Q: The target is a polyketide cyclase/dehydrase from Hyphomicrobiales, possibly a single domain of it.

Target sequence: MLGIAASKPVLGQAEDVVACSVASAFSYIGQQFFENYPKWCPQVVELEQLSPPPVHRGSRGRQVTRDRGIDSESTFEVSTFTPASAFAIDGVSEPFRSSYELKAEGDGATRIVFTFELKELDLVMRPFQKLIRTALQEGAIQTVENIKQLLETGADAANDAAE

Starting minibinder: RRRRRFLRRLRRRRRRLGGSFTQDDVDDLMEDVKEMLREGFSPEEIAEYVDEQLGYMFDPIAAFRIARRFFRVILEVQ

The predicted pose of the binder on its target:
């Protein structure tokens, strides 16, 4: 007999240092979130900004993500918008959180820590916890790798043009 | 034993999905789960099979939703 379903968080996390200023990284990730998000998360096949620009804490969005033939529509809200420091979205329809923590790492570089979290998973769902944890972790790795490539490619192009 | 033979047959039927996966493949996997339930497999055994067949997923929302769908089927039979 199942007892009271105890919820607990499950998360995946990745980090790397990118050759991009913290201001530029935050602009790309947070300020321009609705323009750029599908570029580092190819699973996002539809994205709609529901709140008027500019992006701020409380901005809402709707997305459709696709993976392994499964489309998932969800809505989310910007829960953290701290320029040059942190950006996060929380699911409205699902208890997910994606967070990007940024810290200047030295001359022209930024450390990005991305956390993908399912805030609660009912105990009865434990047989599937590995599937969910793996997706959280692989999604986090993909996110940081893709952001690094995008920011470093863009930074290189901007530097070349300024010469 | 009977369960291992059943699993070998099931895995052979699903062989070589490659990297491509469609909604039809998800529907086929759902039918596999129903067969496994009829044969008396536990939720843990079914979840392991599902995880094996799906491979790496990158979207945890999709992973959560597919897990929820399979879990509801498991509850309905049990």
């Amino acid at each position: 007999m199942l007892g009271i379903a105890a919820s607990k968080p499950v998360l995946g996390q990745a980090e790397d240092v990118v050759a991009c200023s913290v201001a530029s990284a935050f602009s790309y990730i947070g300020q321009q979130f609705f323009e750029n998000y599908p570029k580092w998360c190819p699973q996002v096949v539809e994205l709609e900004q529901l709140s008027p620009p500019p992006v701020h804490r409380g901005s809402r969005g709707r997305q459709v993500t696709r993976d392994r033939g499964i489309d998932s529509e969800s809505t989310f809200e910007v829960s953290t918008f701290t320029p040059a420091s942190a950006f996060a979205i929380d699911g409205v329809s699902e208890p997910f959180r994606s967070s990007y923590e940024l810290k200047a790492e030295g001359d022209g570089a930024t450390r990005i820590v991305f956390t993908f979290e399912l805030k609660e998973l009912d105990l009865v769902m434990r047989p599937f916890q590995k599937l969910i944890r793996t997706a959280l972790q692989e999604g986090a790795i993909q996110t940081v790798e893709n952001i690094k490539q995008l920011l470093e490619t863009g930074a290189d192009a901007a530097n070349d043009a300024a010469e | 034993r009977r369960r291992r033979r059943f699993l070998r047959r099931l895995r052979r039927r699903r062989r070589r999905l490659g990297g491509s996966f469609t909604q039809d493949d998800v529907d086929d996997l759902m039918e596999d789960v129903k067969e496994m339930l009829r044969e008396g497999f536990s939720p843990e055994e079914i979840a392991e099979y599902v995880d094996e067949q799906l491979g790496y997923m990158f979207d945890p929302i999709a992973a959560f939703r597919i897990a929820r769908r399979f879990f509801r089927v498991i509850l309905e039979v049990q």

A: The structures here are all computed, so every effect on binding is a prediction rather than a measurement.

Q: What's your verdict on Y56T in the binder: a help, a hindrance, or neither?

A: A help, by prediction. The loop tyrosine rests on the target's T134, whereas threonine meets E138. The smaller side chain may let the loop settle better, though the contacts don't explain the gain, and a salt bridge from binder D51 to target K130 is lost. This mutant becomes the current lead.

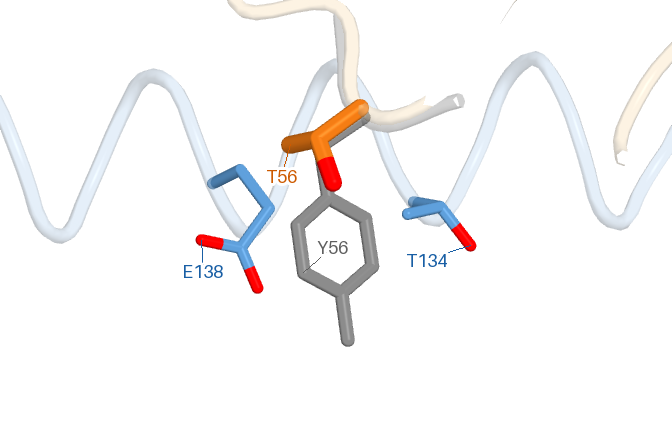
Y56T beside T134 and E138, with the old side chain gray, the new one orange and target residues blue. In every panel, a dashed line is a polar contact in that particular model; the description keeps to bonds found in a majority of the models.

Q: Does A47G/D51E/I61L leave affinity intact?

A: Yes, predicted affinity holds. In helix 3, glycine nearly lets go of the target's P127 and F128, while the longer E51 forms a salt bridge with target K130. In helix 4, L61 keeps target F96 and trades S72 for F116. Gains and losses may cancel, and the current lead stays.

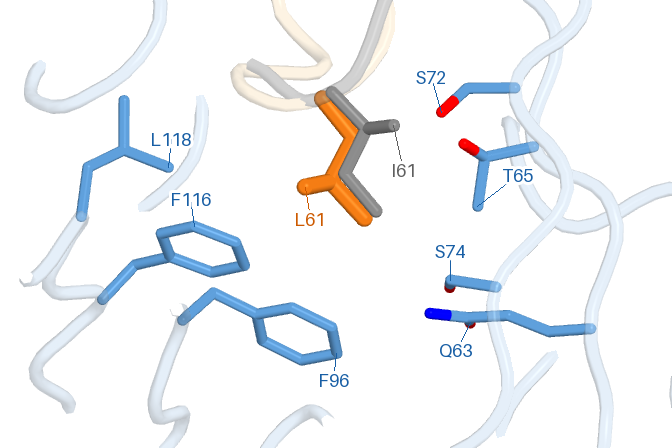
I61L near target S72, F96 and F116.

Q: What's the binding outcome of D27R/D51E/F70V?

A: A predicted improvement. Binder position 27, in helix 2, has no lasting target contact before or after. E51 keeps the target's L131 and also reaches K130, while V70 still meets target F128 with less bulk. Glutamate's reach toward a lysine may help, but D51E also appears in the previous, neutral mutant, so it can't take the credit alone. All three mutations join Y56T in the current lead.

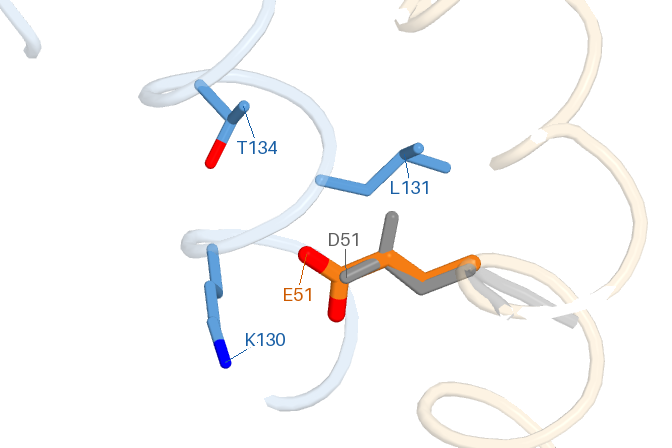
D51E near target K130, L131 and T134.

Q: What's the likely effect of F21Y/M57Y/F64L?

A: A large predicted loss in binding. Y21 keeps its contacts, but Y57 gives up packing on the target's D67 and R68 for E138 and a backbone hydrogen bond to R68. Binder F58 shifts, losing its hydrogen bond to target D67. In helix 4, L64 no longer reaches target L121, so a disturbed loop and an underfilled hydrophobic patch may both contribute.

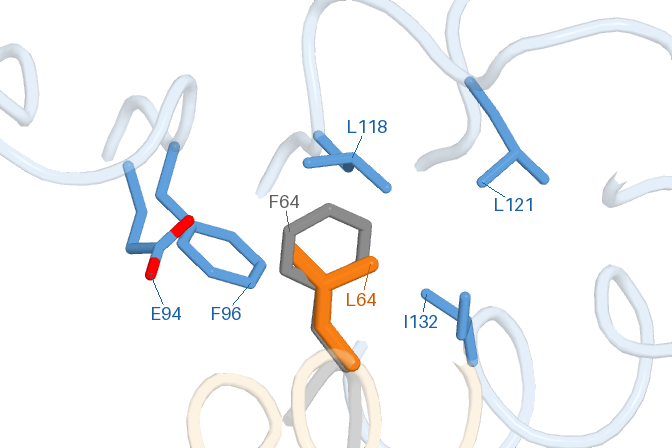
F64L among target F96, L118 and L121.

Q: Does F21M/L54Y/F64I help, hinder, or neither?

A: It is predicted to hinder badly. M21 loses the backbone hydrogen bond to the target's G69, and Y54 leaves target L131 for R68 and I70. I64 keeps target L118 and gains I132 but loses F96 and L121. A branched side chain may be a poor substitute for the flat ring, though the other mutations could share the blame.

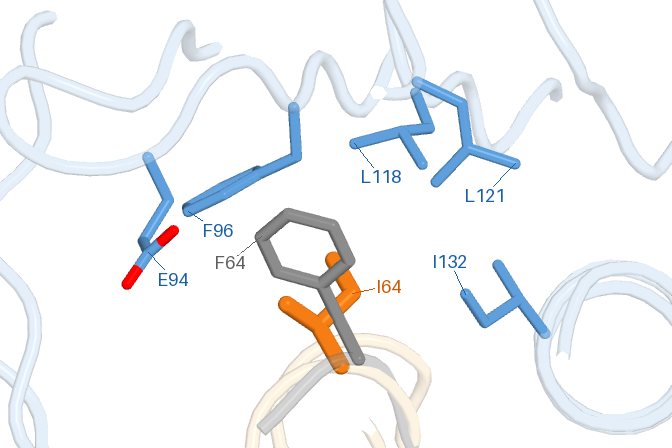
F64I near target F96, L118, L121 and I132.

Q: Does affinity survive V50I/I66L/A67S?

A: Yes, it is expected to. Binder position 50 only grazes the target with either side chain. In helix 4, L66 still lies against target I70, and S67 against F128. These modest changes seem to preserve the fit, but aren't carried forward.

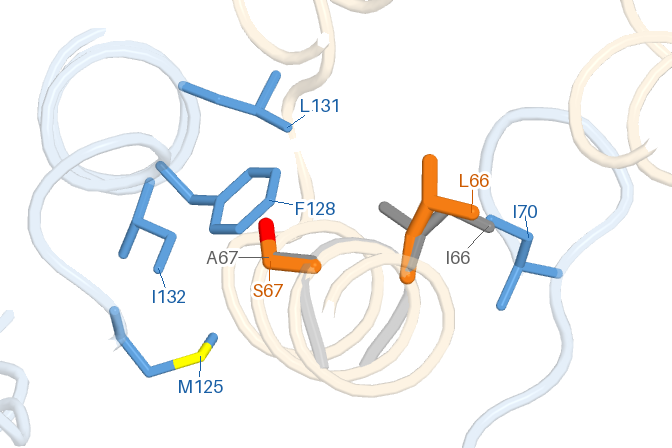
A67S and I66L near target I70 and F128.

Q: What comes of E44D?

A: No meaningful shift in predicted binding. Both acids touch the target's P127 from helix 3, so that contact apparently doesn't need glutamate's length. The current lead keeps E44.

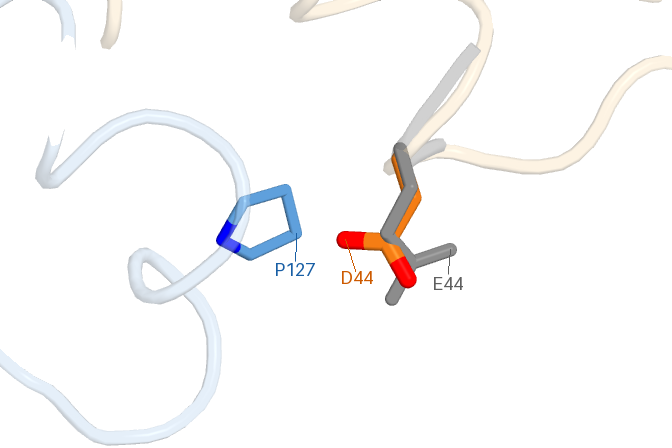
E44D beside target P127.

Q: What's the likely effect of P43E/A47L/E51M?

A: Binding is predicted to be much weaker. E43 all but loses the target's P127, and binder E44 slips off it too. L47 and M51 keep their predecessors' partners. Leucine may crowd helix 3 against the target, and methionine removes a negative charge beside target K130, but neither effect is isolated.

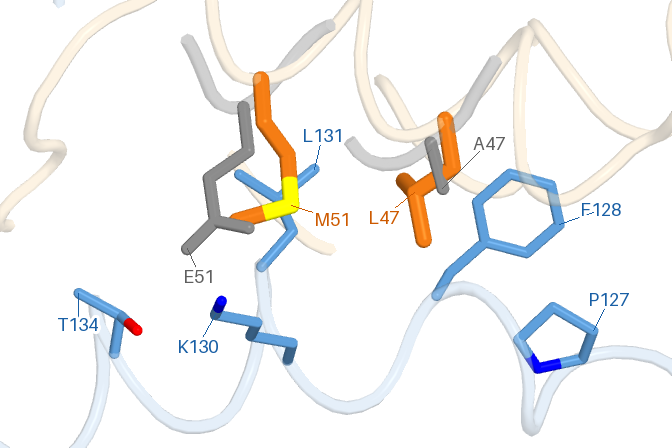
E51M and A47L near target P127, F128, K130 and L131.

Q: And your verdict on P43F/L54I/I61V?

A: Neither help nor hindrance, in the prediction. F43 adds the target's F128 to P127. I54 shifts its packing from target L131 to R68 while keeping the backbone hydrogen bond to R68, and V61 retains target S72 and F96. These sites seem to accept some hydrophobic exchanges. The current lead stands.

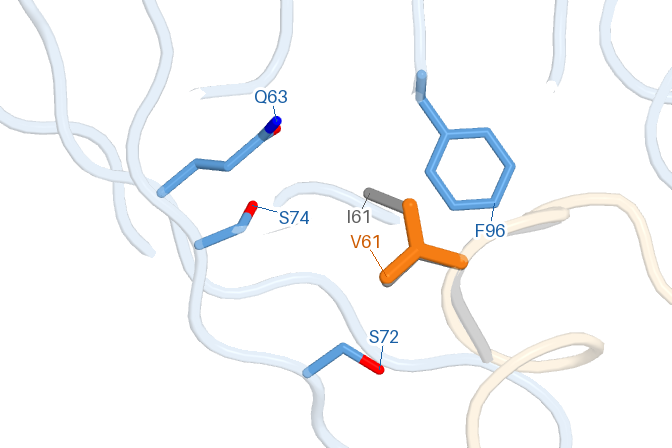
I61V near target S72 and F96.

Q: Does R65K leave affinity intact?

A: Yes, as modelled. Arginine in helix 4 rests on the target's S72, while lysine meets I70 and hydrogen-bonds to the backbone of D71. Either long, positive side chain seems to suit this strand, and R65 stays.

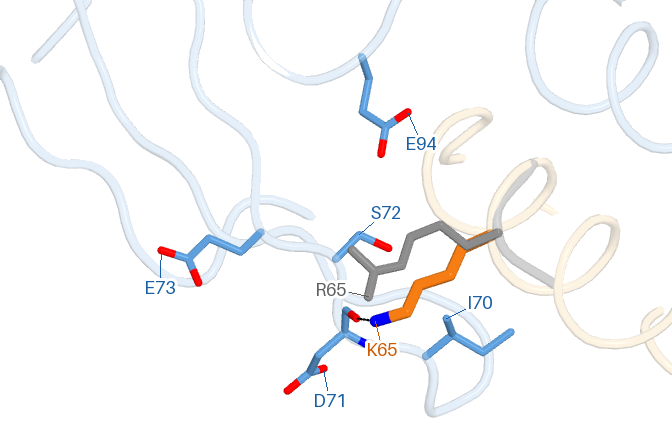
R65K near target I70, D71 and S72.

Q: What's the binding outcome of E44S/L54Q/A62K?

A: A large predicted reduction. S44 hardly reaches the target's P127, and Q54 loses the backbone hydrogen bond to target R68. K62 gains a salt bridge with target D67, yet binder M57, F58 and D59 lose packing on target D67, Q142 and Q43, respectively. The lysine may displace the loop, costing more than the charge pair returns.

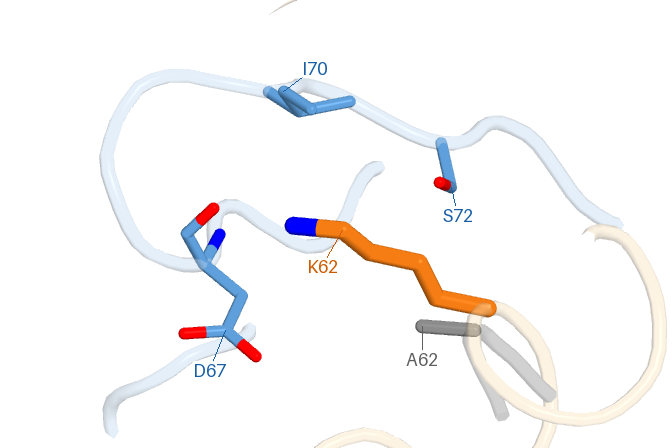
A62K near target D67, I70 and S72.

Q: What's the likely effect of I61L alone?

A: No real change is expected. Leucine again trades the target's S72 for F116 while keeping F96, though binder P60 and F64 lose their own contacts with F96. The packing seems to be redistributed without benefit, so I61 remains.

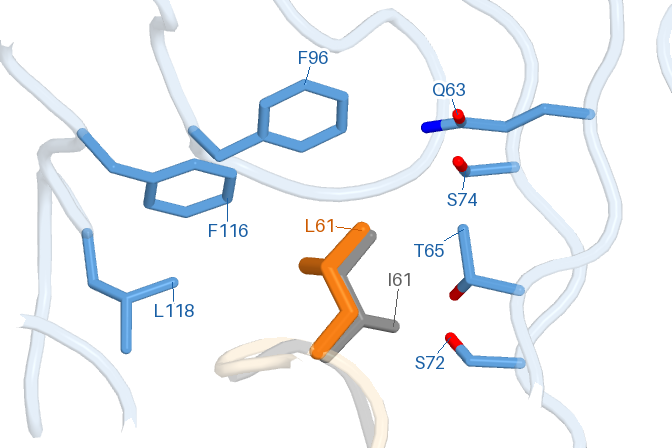
I61L among target S72, F96 and F116.

Q: Is F58I a help, a hindrance, or neither?

A: A predicted hindrance. This loop residue keeps its backbone hydrogen bond to the target's D67 and its packing on E138, but swaps Q142 for Q43. With only one mutation involved, the side chain matters: the broad ring probably covers the helix bearing E138 and Q142 better.

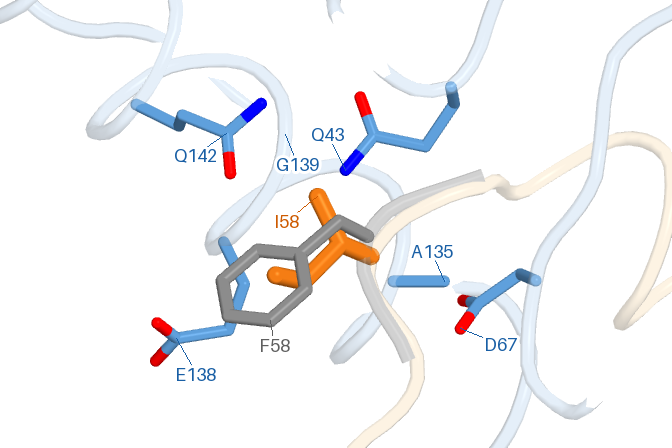
F58I near target Q43, D67, E138 and Q142.

Q: Does E51D/L54P/D59A leave affinity intact?

A: No, predicted affinity drops sharply, and no reliable bound arrangement emerges, so the new contacts are unknown. In the current lead, E51 touches the target's K130, L54's backbone bonds to target R68, and D59 hydrogen-bonds to target T65 and D67. Proline could distort helix 3, and alanine has no side chain capable of hydrogen bonding.

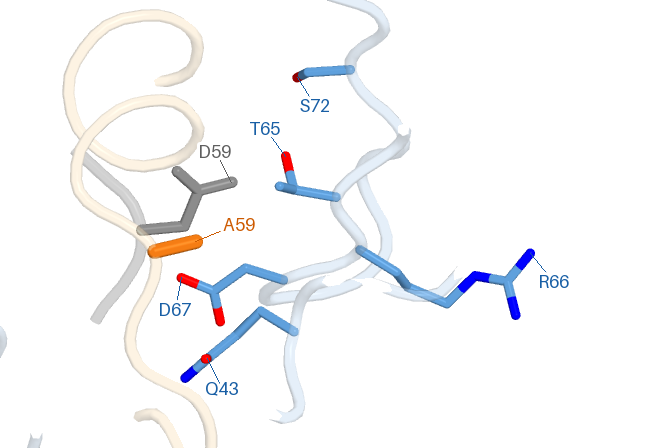
D59A near target Q43, T65 and D67.

Q: How does binding fare with F58L/I61A/A62L?

A: It is predicted to fall steeply. L58 loses the target's Q142 and the hydrogen bond to D67, A61 loses target S72, and the bulkier L62 now presses on D67. This fits a preference for the ring at binder position 58, although crowding at 62 may also contribute.

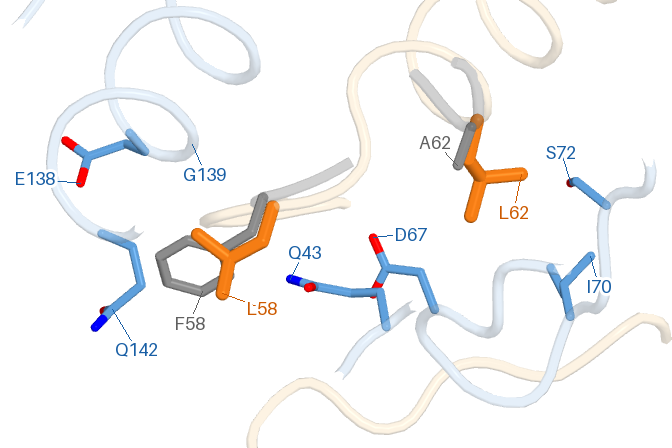
F58L and A62L near target D67, I70, E138 and Q142.

Q: What's the likely effect of V26Y/F64Y/A67I?

A: A heavy loss in modelled binding. Y26 settles on the target's I70, which valine only brushes. Y64 trades target L121 for E94 and M125, and I67 spreads beyond F128 to M125, L131 and I132. Despite that, binder I61 and A62 lose target S72 and I70, suggesting that added bulk shifts helix 4.

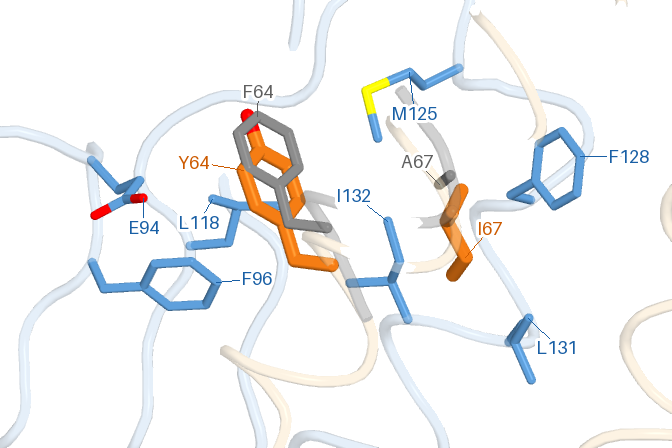
F64Y and A67I near target E94, F96, M125 and F128.

Q: What's your verdict on E44V/A62R/F64L?

A: A severe predicted hindrance, with no trustworthy placement on the target to explain it. The original side chains touch target P127, I70 and the F96 patch, respectively. Enlarging binder A62 and replacing F64 both recur from earlier poor mutants, so either could be responsible.

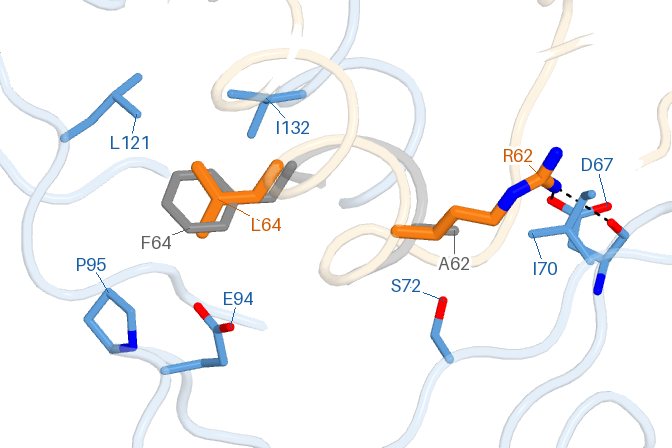
F64L and A62R near target D67, I70, E94 and L121.

Q: Does A63L/R65N/F71I preserve affinity?

A: No, computed affinity drops. L63 moves from the target's I132 to L131, and N65 exchanges target S72 for a hydrogen bond to E94. I71 keeps target V124, M125 and F128. Binder E44, E51 and L54 all lose contacts, so the larger residue at 63 may nudge helix 3 aside.

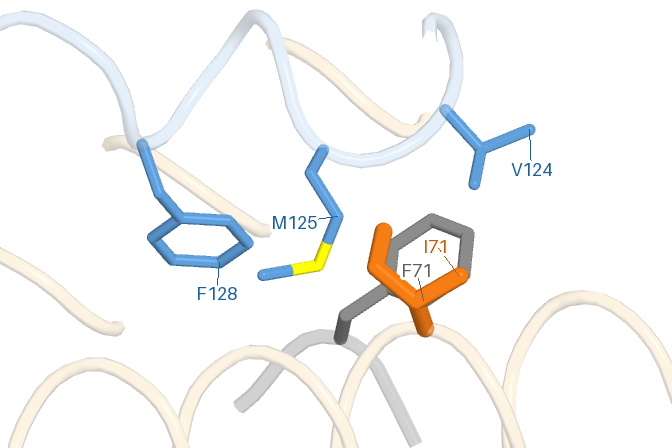
F71I beside target V124, M125 and F128.

Q: Which design comes out best overall?

A: The one carrying D27R/D51E/Y56T/F70V. It is predicted to bind better than the start, with a confidently modelled interface.

Final sequence: RRRRRFLRRLRRRRRRLGGSFTQDDVRDLMEDVKEMLREGFSPEEIAEYVEEQLGTMFDPIAAFRIARRVFRVILEVQ

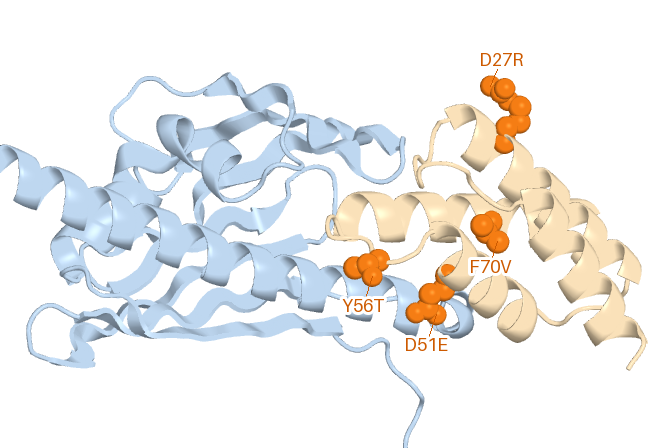
The final complex, with the target pale blue, the binder pale orange and side chains that differ from the start as orange spheres.

Q: What does this target want from a binder?

A: The predictions favor a hydrophobic face on helix 4. Binder P60, I61 and F64 gather around the target's F96, while A67, V70 and F71 cover target F128. Position 61 accepts leucine or valine, and 65 arginine or lysine. Every mutant replacing F64 fares much worse, though always alongside other mutations.

In the preceding loop, they favor threonine over tyrosine at binder position 56 and phenylalanine at 58, against target E138 and Q142. Hydrogen bonds from binder L54, T56, F58 and D59 appear to anchor this stretch to target T65, D67 and R68. On helix 3, the best design keeps a small residue at 47 against target P127 and F128, and glutamate at 51 beside target K130.

The predictions argue against isoleucine at binder position 58. More tentatively, since the evidence comes from combined mutations, they discourage bulky replacements for the alanines at 47, 62, 63 and 67, proline at 54, and any new contact that comes at the expense of the loop's hold on the target.